# Editing a nanobody against a carboxymuconolactone decarboxylase family protein

The target is a carboxymuconolactone decarboxylase family protein from Bacteroidota.

Target sequence: MNNNSLQTFVDEAPEVQKAYAEFIKSLIADKGLDNKTKQLIYIGMKMIADDERAVKMHVLMAKNTGATRDEVKTTVLLGLSVIGMKAVSKYLPLVLESFDEN

Starting nanobody, numbered sequentially along the chain: QVQLVESGGGLVQAGGSLRLSCAASGRTFSTNSMGWFRQAPGKERESVAAILFEFNLKHYADSVKGRFTISRDNSKNTVYLQMNSLKPEDTAVYYCAAGPGWGANEESSYAYWGQGTQVTVSS

A model of the two together, with the target as the first chain:
Amino acid sequence: MNNNSLQTFVDEAPEVQKAYAEFIKSLIADKGLDNKTKQLIYIGMKMIADDERAVKMHVLMAKNTGATRDEVKTTVLLGLSVIGMKAVSKYLPLVLESFDEN
Amino acid sequence: QVQLVESGGGLVQAGGSLRLSCAASGRTFSTNSMGWFRQAPGKERESVAAILFEFNLKHYADSVKGRFTISRDNSKNTVYLQMNSLKPEDTAVYYCAAGPGWGANEESSYAYWGQGTQVTVSS
């Protein structure tokens, strides 16, 4: 998401945005998966959605929760069977660069 | 590296208001959350308020709900804490913190910390 701005959403639909934030709070609090696993899954989902900025952000979150370079790499490689060569031509270098810079 | 600079602390009478500011600079792309913590003398540092940028999700300590409001100025990488209806028990050093994670109310989720700004509420 560009510049992390949700300002139009906040300004134009504040009650819907508040309910959305409370819903997200429940997802974050869910204990079905640990935080590292949630971040790795989020990398995969945001790659499929072609959201480059979100992928970079969740790489940092995954690393901060103890994910290894190989775990992040494999998460992206799984995208080969879903979105094809974009997973390796665009996202593999992007993800590894983000991991290595931090 | 992210650098955090707090401002806006001071002395105020009970019932008064203050607005704290925390300006972030440096590699701010690596932050997904910012928050305010406070530490009174002889007490453990505690979470006051936090905002997760990705979802505009705000958290507040029960002791400050309805009185304090956290907000963000996207254009300046600045987070504010509007403190209304201040009480003597709000007296503390207030710290700004930032980190890449989703943990809004845990100190361990924040990699970067400001120097702190004193808030003193007199009765």
């Amino acid at each position: 998401m560009n510049n992390n701005s949700l300002q139009t959403f906040v300004d134009e639909a504040p009650e819907v945005q508040k309910a959305y934030a409370e819903f997200i709070k429940s997802l974050i609090a869910d204990k079905g998966l640990d935080n590292k696993t949630k971040q790795l899954i989020y990398i995969g989902m945001k790659m499929i959605a072609d959201d480059e900025r979100a992928v970079k952000m969740h790489v940092l979150m995954a690393k901060n929760t103890g994910a290894t370079r190989d775990e992040v790499k494999t998460t992206v490689l799984l995208g080969l069977s879903v979105i094809g060569m974009k997973a390796v031509s665009k996202y593999l270098p992007l993800v590894l660069e983000s991991f290595d810079e931090n | 590296q992210v650098q955090l600079v707090e401002s806006g602390g001071g002395l105020v009478q009970a019932g008064g208001s203050l607005r704290l500011s925390c300006a972030a600079s440096g590699r701010t792309f690596s932050t997904n959350s910012m928050g305010w913590f406070r530490q009174a003398p002889g007490k453990e540092r505690e979470s006051v308020a936090a905002i997760l940028f990705e979802f505009n999700l705000k958290h507040y300590a029960d002791s400050v709900k309805g009185r304090f409001t956290i907000s963000r100025d996207n254009s300046k990488n600045t987070v504010y804490l509007q403190m209304n209806s201040l009480k003597p028990e709000d007296t503390a050093v207030y710290y700004c913190a930032a980190g890449p994670g989703w943990g809004a109310n845990e100190e361990s989720s924040y990699a970067y910390w400001g120097q702190g700004t004193q808030v003193t509420v007199s009765s």

All structures and effects on binding below are a model's predictions, and none has been measured.

1. The binder bearing asparagine in place of Arg27 in CDR1 and arginine in place of Phe55 in CDR2 is predicted to underperform the parent, meaning the best design so far. The model cannot place this variant reliably. Arg27 forms a salt bridge with target Glu101, and Phe55 rests on target Tyr20, Ile24 and Ile28, so the replacements may both remove a useful charge and bury an unwelcome one. The starting design remains the parent.

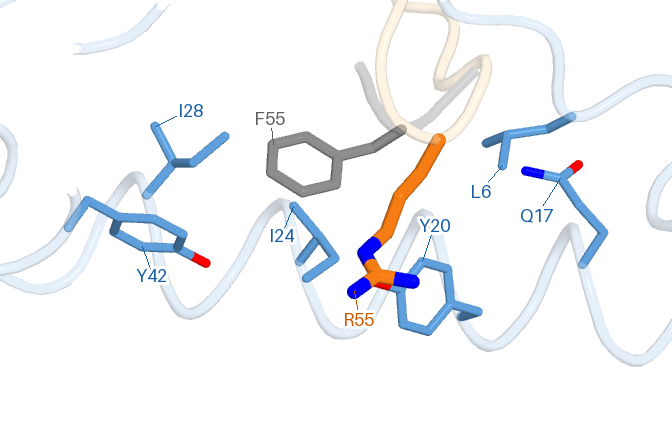
Arginine in place of Phe55 is overlaid on the parent's pose near target Tyr20, Ile24 and Ile28, with the old side chain gray, the new one orange and target residues blue. The close-ups each come from a single predicted structure, whose polar contacts are dashed; only those that persist from model to model count as bonds in the text.

2. With arginine in place of Ser30 and isoleucine in place of Thr31, both in CDR1, predicted affinity turns out higher. Ser30 only grazes target Leu60, whereas the longer arginine lies against it and hydrogen-bonds to the backbone of target Asn102. Ile31 merely brushes target Met1, making arginine the likelier contributor, though neither is tested alone. Both are carried forward.

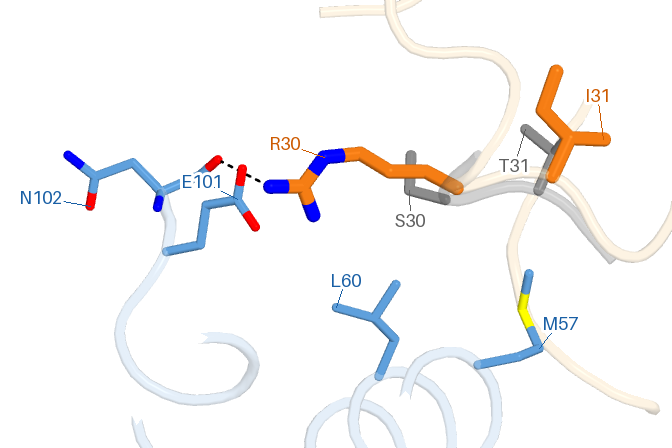
Arginine in place of Ser30 and isoleucine in place of Thr31 appear with target Met57, Leu60, Glu101 and Asn102.

3. Per the model, tyrosine in place of Phe55 moves binding neither up nor down appreciably. Either ring sits against target Tyr20 and Ile24, and the backbone hydrogen bond to target Gln17 persists, so the added hydroxyl seems tolerated. Binder Trp102 gains contact with target Asn35, while it and binder Glu54 lose target His58. The parent stays.

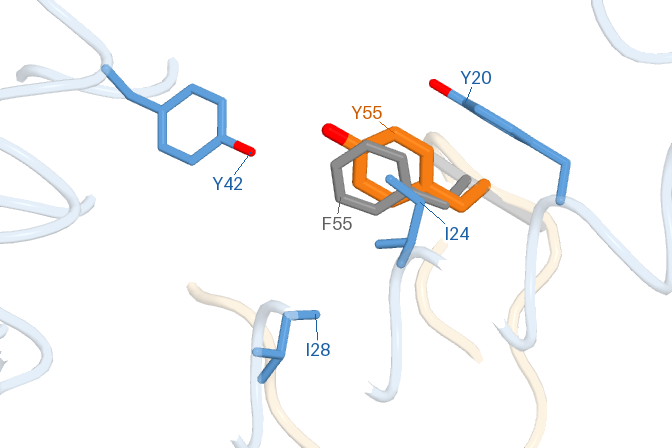
Tyrosine in place of Phe55 is shown with target Tyr20, Ile24, Ile28 and Tyr42.

4. With serine in place of Phe29, tyrosine in place of both Phe55 and Asn56, and alanine in place of Pro100, the complex shows improved predicted binding. In CDR2, Tyr56 gives up asparagine's hydrogen bond to target Gln17 but lies against that residue and target Val10. Ser29 in CDR1 loosens contact with target Leu60, while Ala100 in CDR3 settles against it. Tyr55 alone was neutral, suggesting that the gain involves the other replacements. All four are kept.

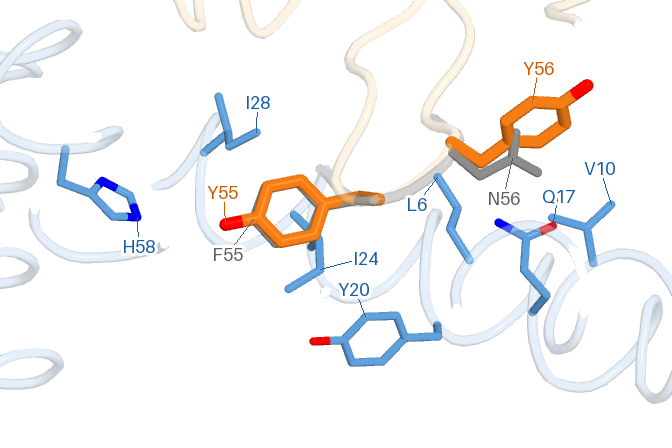
Tyrosines in place of Phe55 and Asn56 appear with target Val10, Gln17, Tyr20 and Ile24.

5. The binder bearing serine in place of Arg30 and phenylalanine in place of Tyr55 is expected to underperform the parent. Arg30 now forms a salt bridge with target Glu101 and hydrogen-bonds to the backbone of target Ser98 and Glu101, all of which serine loses. Since the two rings performed alike in variant 3, losing arginine is the probable cause. Neither reversion is kept.

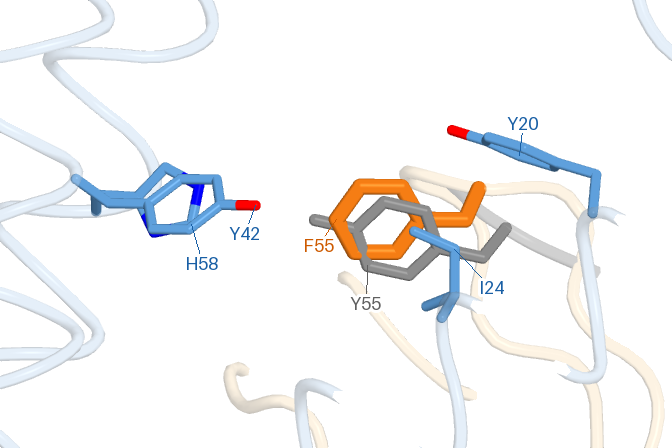
Phenylalanine in place of Tyr55 is shown with target Tyr20, Ile24, Tyr42 and His58.

6. With alanine in place of Arg30 and glutamine in place of Tyr55, computed affinity turns out lower. Alanine cannot pair with the charge of target Glu101. Glutamine still meets target Ile24, but the backbone hydrogen bond to target Gln17 disappears, and binder Tyr56 leaves target Val10 and Gln17. Either loop could account for the decline, and the parent stands.

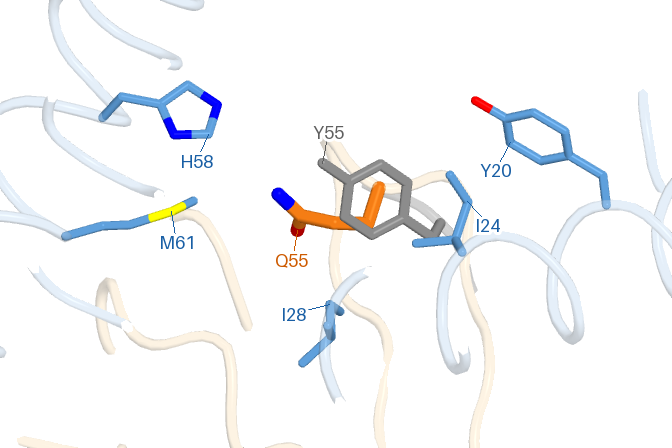
Glutamine in place of Tyr55 is shown with target Tyr20, Ile24 and Ile28.

7. Per the model, leucine in place of Gly99 in CDR3 moves binding upward. Neither residue makes lasting contact with the target, but neighboring binder Ala100 gains a backbone hydrogen bond to target Asn64. Leucine allows less backbone freedom than glycine and may steady the loop in a useful shape. This variant becomes the parent.

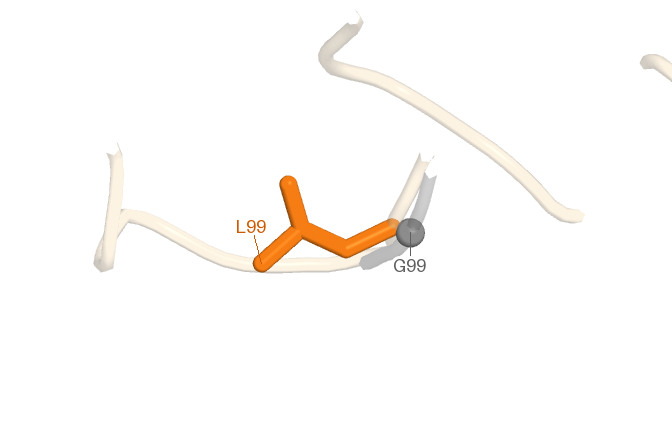
Leucine in place of Gly99 is shown with no target residue near enough to draw.

8. With methionine in place of Arg30, leucine in place of Ile31, glutamate in place of Tyr55 and tyrosine in place of Gly101, the complex shows severely impaired predicted binding. No dependable arrangement emerges. Possible causes include the lost charge opposite target Glu101, an acid beside nonpolar target Ile24, and a bulky ring where glycine skims target Met61. All four are discarded.

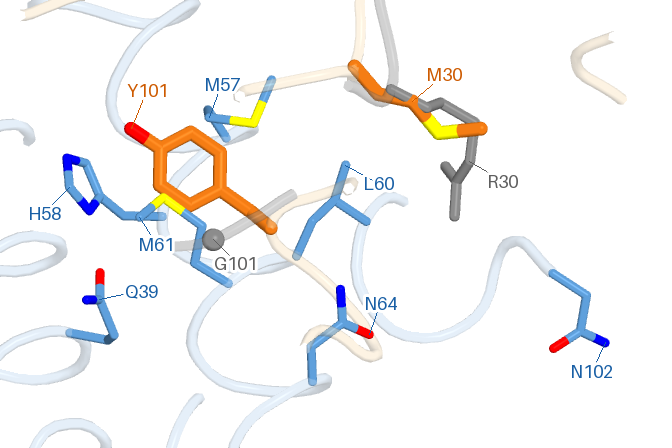
Methionine in place of Arg30 and tyrosine in place of Gly101 are overlaid on the parent's pose near target Leu60, Met61 and Asn64.

9. The binder bearing tyrosine in place of both Glu54 in CDR2 and Trp102 in CDR3 is predicted to fall far below the parent. Its position on the target is uncertain. In the parent, Glu54 only brushes target Leu6, while Trp102 spans target Ile28, Lys38, Gln39, Tyr42 and Met61. A smaller ring may fill that site poorly, though added bulk at position 54 could also hurt. The parent stays.

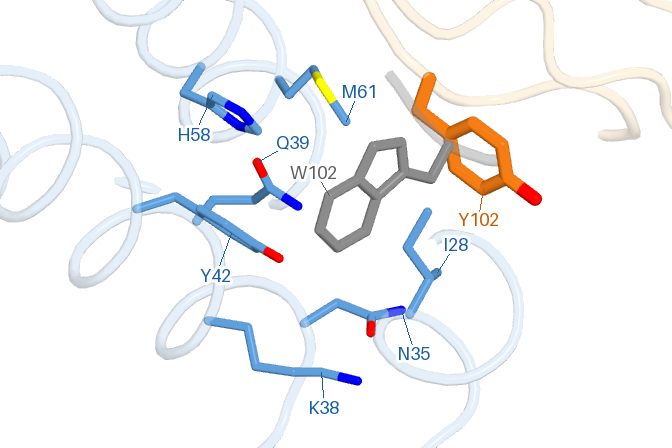
Tyrosine in place of Trp102 is shown with target Ile28, Lys38, Gln39, Tyr42 and Met61.

10. With alanine in place of Ser33 in CDR1 and isoleucine in place of Ala104 in CDR3, predicted affinity turns out higher. Neither position holds a steady target contact before or after. Binder Leu57 gains target Ile24, while binder Asn74 loses target Leu6. These shifts do not clearly explain the gain, which may reflect better support for the loops. Both replacements are carried forward.

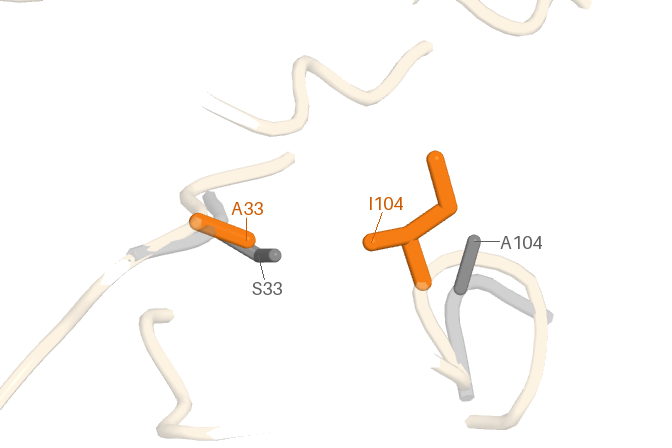
Alanine in place of Ser33 and isoleucine in place of Ala104 appear with no target residue near enough to draw.

11. Per the model, isoleucine in place of Arg30, phenylalanine in place of Tyr55, glycine in place of Tyr56 and threonine in place of Asn105 move binding sharply downward. The complex cannot be modelled with confidence. Phe55 was tolerated earlier and Asn105 has no lasting target contact, so suspicion falls on losing the salt bridge to target Glu101 and the ring against target Val10. None is kept.

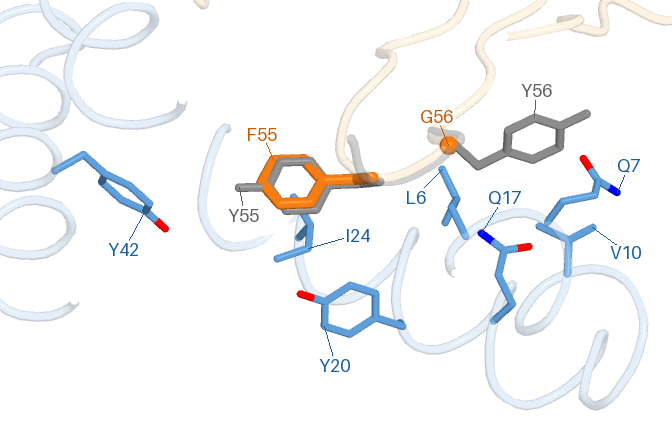
Phenylalanine in place of Tyr55 and glycine in place of Tyr56 are overlaid on the parent's pose near target Val10, Gln17, Tyr20 and Ile24.

12. With tryptophan in place of Phe53 in CDR2, the complex shows impaired predicted binding. Phenylalanine grazes target Leu6, and the larger ring adds only a glancing contact with target Asn3, to which binder Arg72 gains a hydrogen bond. The contacts do not explain the decline. Phe53 stays.

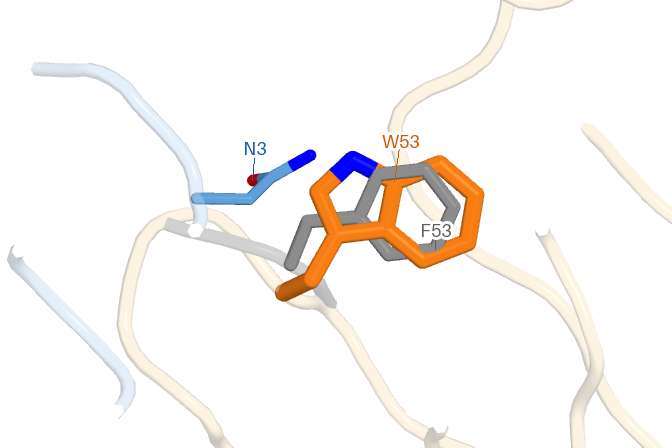
Tryptophan in place of Phe53 is shown with target Asn3.

13. The binder bearing phenylalanine in place of Leu52 in CDR2 is predicted to underperform the parent by a wide margin. The ring presses against target Ile28, which leucine only skims, but binder Leu57 loses its packing with target Ile24, as does binder Arg27 with target Glu101. The extra bulk may gain one contact by disturbing the wider fit. Leu52 is retained.

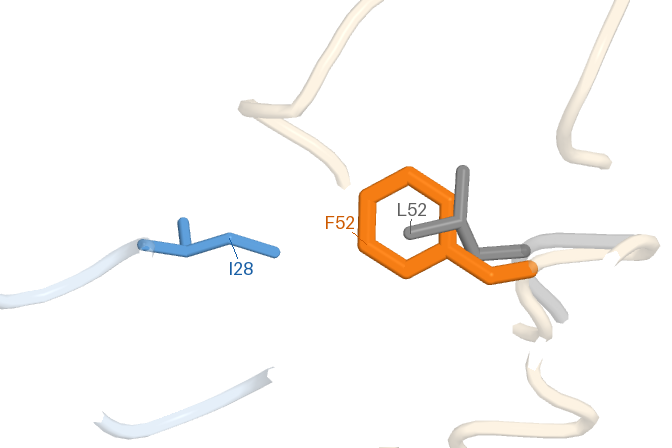
Phenylalanine in place of Leu52 is shown with target Ile28.

14. With aspartate in place of Glu54 and leucine in place of Tyr55, computed affinity turns out much lower. The model finds no trustworthy placement. Leucine is hydrophobic but lacks the flat ring that lies against target Tyr20 and Ile24. Shortening Glu54, which lightly touches target Leu6 and Lys46, may also matter. The parent stands.

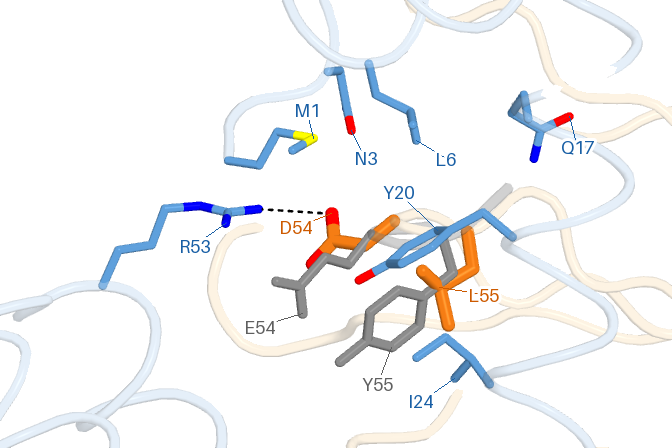
Aspartate in place of Glu54 and leucine in place of Tyr55 appear with target Leu6, Gln17, Tyr20 and Ile24.

15. Per the model, aspartate in place of Gly101 in CDR3 moves binding downward. Glycine only skims target Met61, whereas aspartate hydrogen-bonds to target Asn35, and binder Trp102 gains target His58. The cost of partly burying a charge, or of losing glycine's flexibility, may outweigh these additions. Gly101 stays.

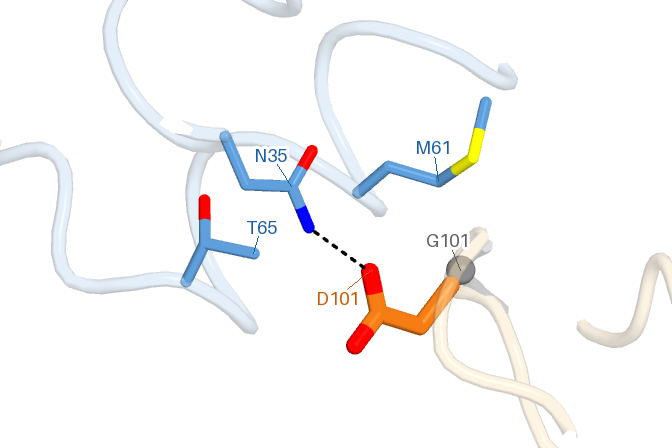
Aspartate in place of Gly101 is shown with target Asn35, Met61 and Thr65.

16. With phenylalanine in place of Arg27 and proline in place of Arg30, the complex shows greatly impaired predicted binding. Both salt bridges to target Glu101 vanish. Phe27 finds no steady partner, and Pro30 merely brushes target Met57 and Leu60. New contacts, including a hydrogen bond from binder Ser29 to target Asn102, apparently cannot compensate. Both arginines are retained.

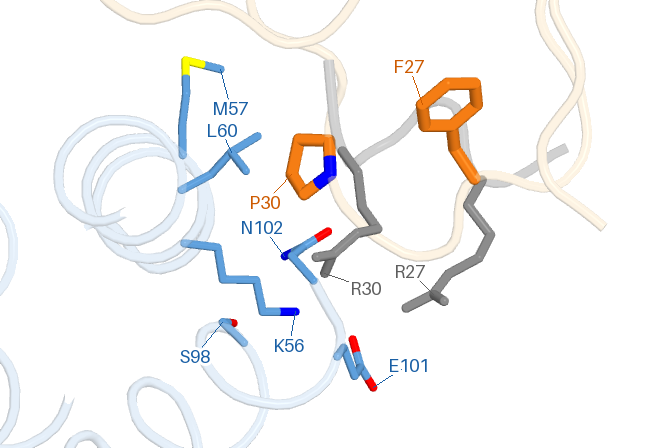
Phenylalanine in place of Arg27 and proline in place of Arg30 appear with target Met57, Leu60, Glu101 and Asn102.

17. The binder bearing phenylalanine in place of Tyr56 and aspartate in place of Trp102 is expected to perform far worse than the parent. Phe56 keeps target Val10 and adds target Leu6. Asp102 still meets target Ile28 and Met61 but loses target Lys38, Gln39 and Tyr42. Trading a broad ring for a small acid is the likelier cause, although it is not tested alone. Neither replacement is kept.

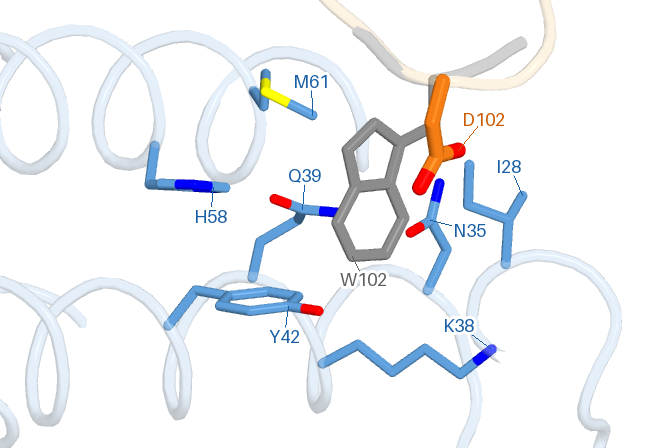
Aspartate in place of Trp102 is shown with target Ile28, Lys38, Gln39, Tyr42 and Met61.

The best design is variant 10, which is predicted to bind far better than the start and has a confidently modelled interface. It accumulates Ser29, Arg30, Ile31, Ala33, Tyr55, Tyr56, Leu99, Ala100 and Ile104.

Final sequence: QVQLVESGGGLVQAGGSLRLSCAASGRTSRINAMGWFRQAPGKERESVAAILFEYYLKHYADSVKGRFTISRDNSKNTVYLQMNSLKPEDTAVYYCAALAGWGINEESSYAYWGQGTQVTVSS

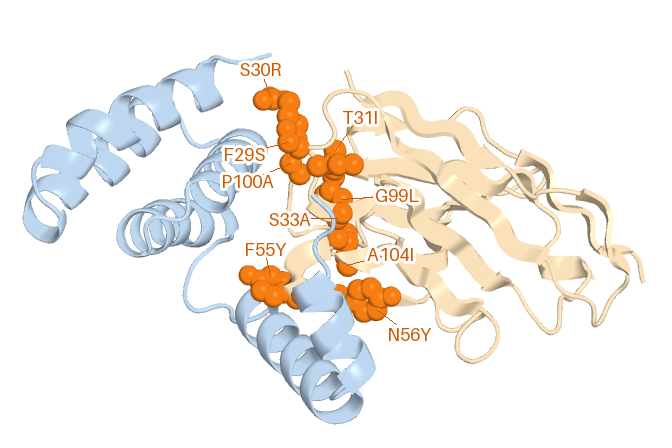
The whole final complex shows the target in pale blue, the binder in pale orange and the side chains that differ from the start as orange spheres.

Against this target, the predictions favor a binder that engages all three loops. In CDR1, they favor arginines at positions 27 and 30, long and positively charged, facing target Glu101. In CDR2, they favor phenylalanine or tyrosine at 55 against target Tyr20 and Ile24, alongside a ring at 56 against target Val10 and the unchanged Leu57 against target Ala21, Ile24 and Lys25. In CDR3, they favor tryptophan at 102, reaching from target Ile28 to Tyr42 and Met61, with the backbone at 100 bonding to target Asn64. Binder Leu99, and Ala33 together with Ile104, appear to help indirectly.

The predictions disfavor larger rings at binder positions 52 and 53 and aspartate at 101, even when these add contacts. They also disfavor every variant that removes either CDR1 arginine, the ring at 55 or Trp102, although each of those losses comes with other replacements, so its individual cost is inferred.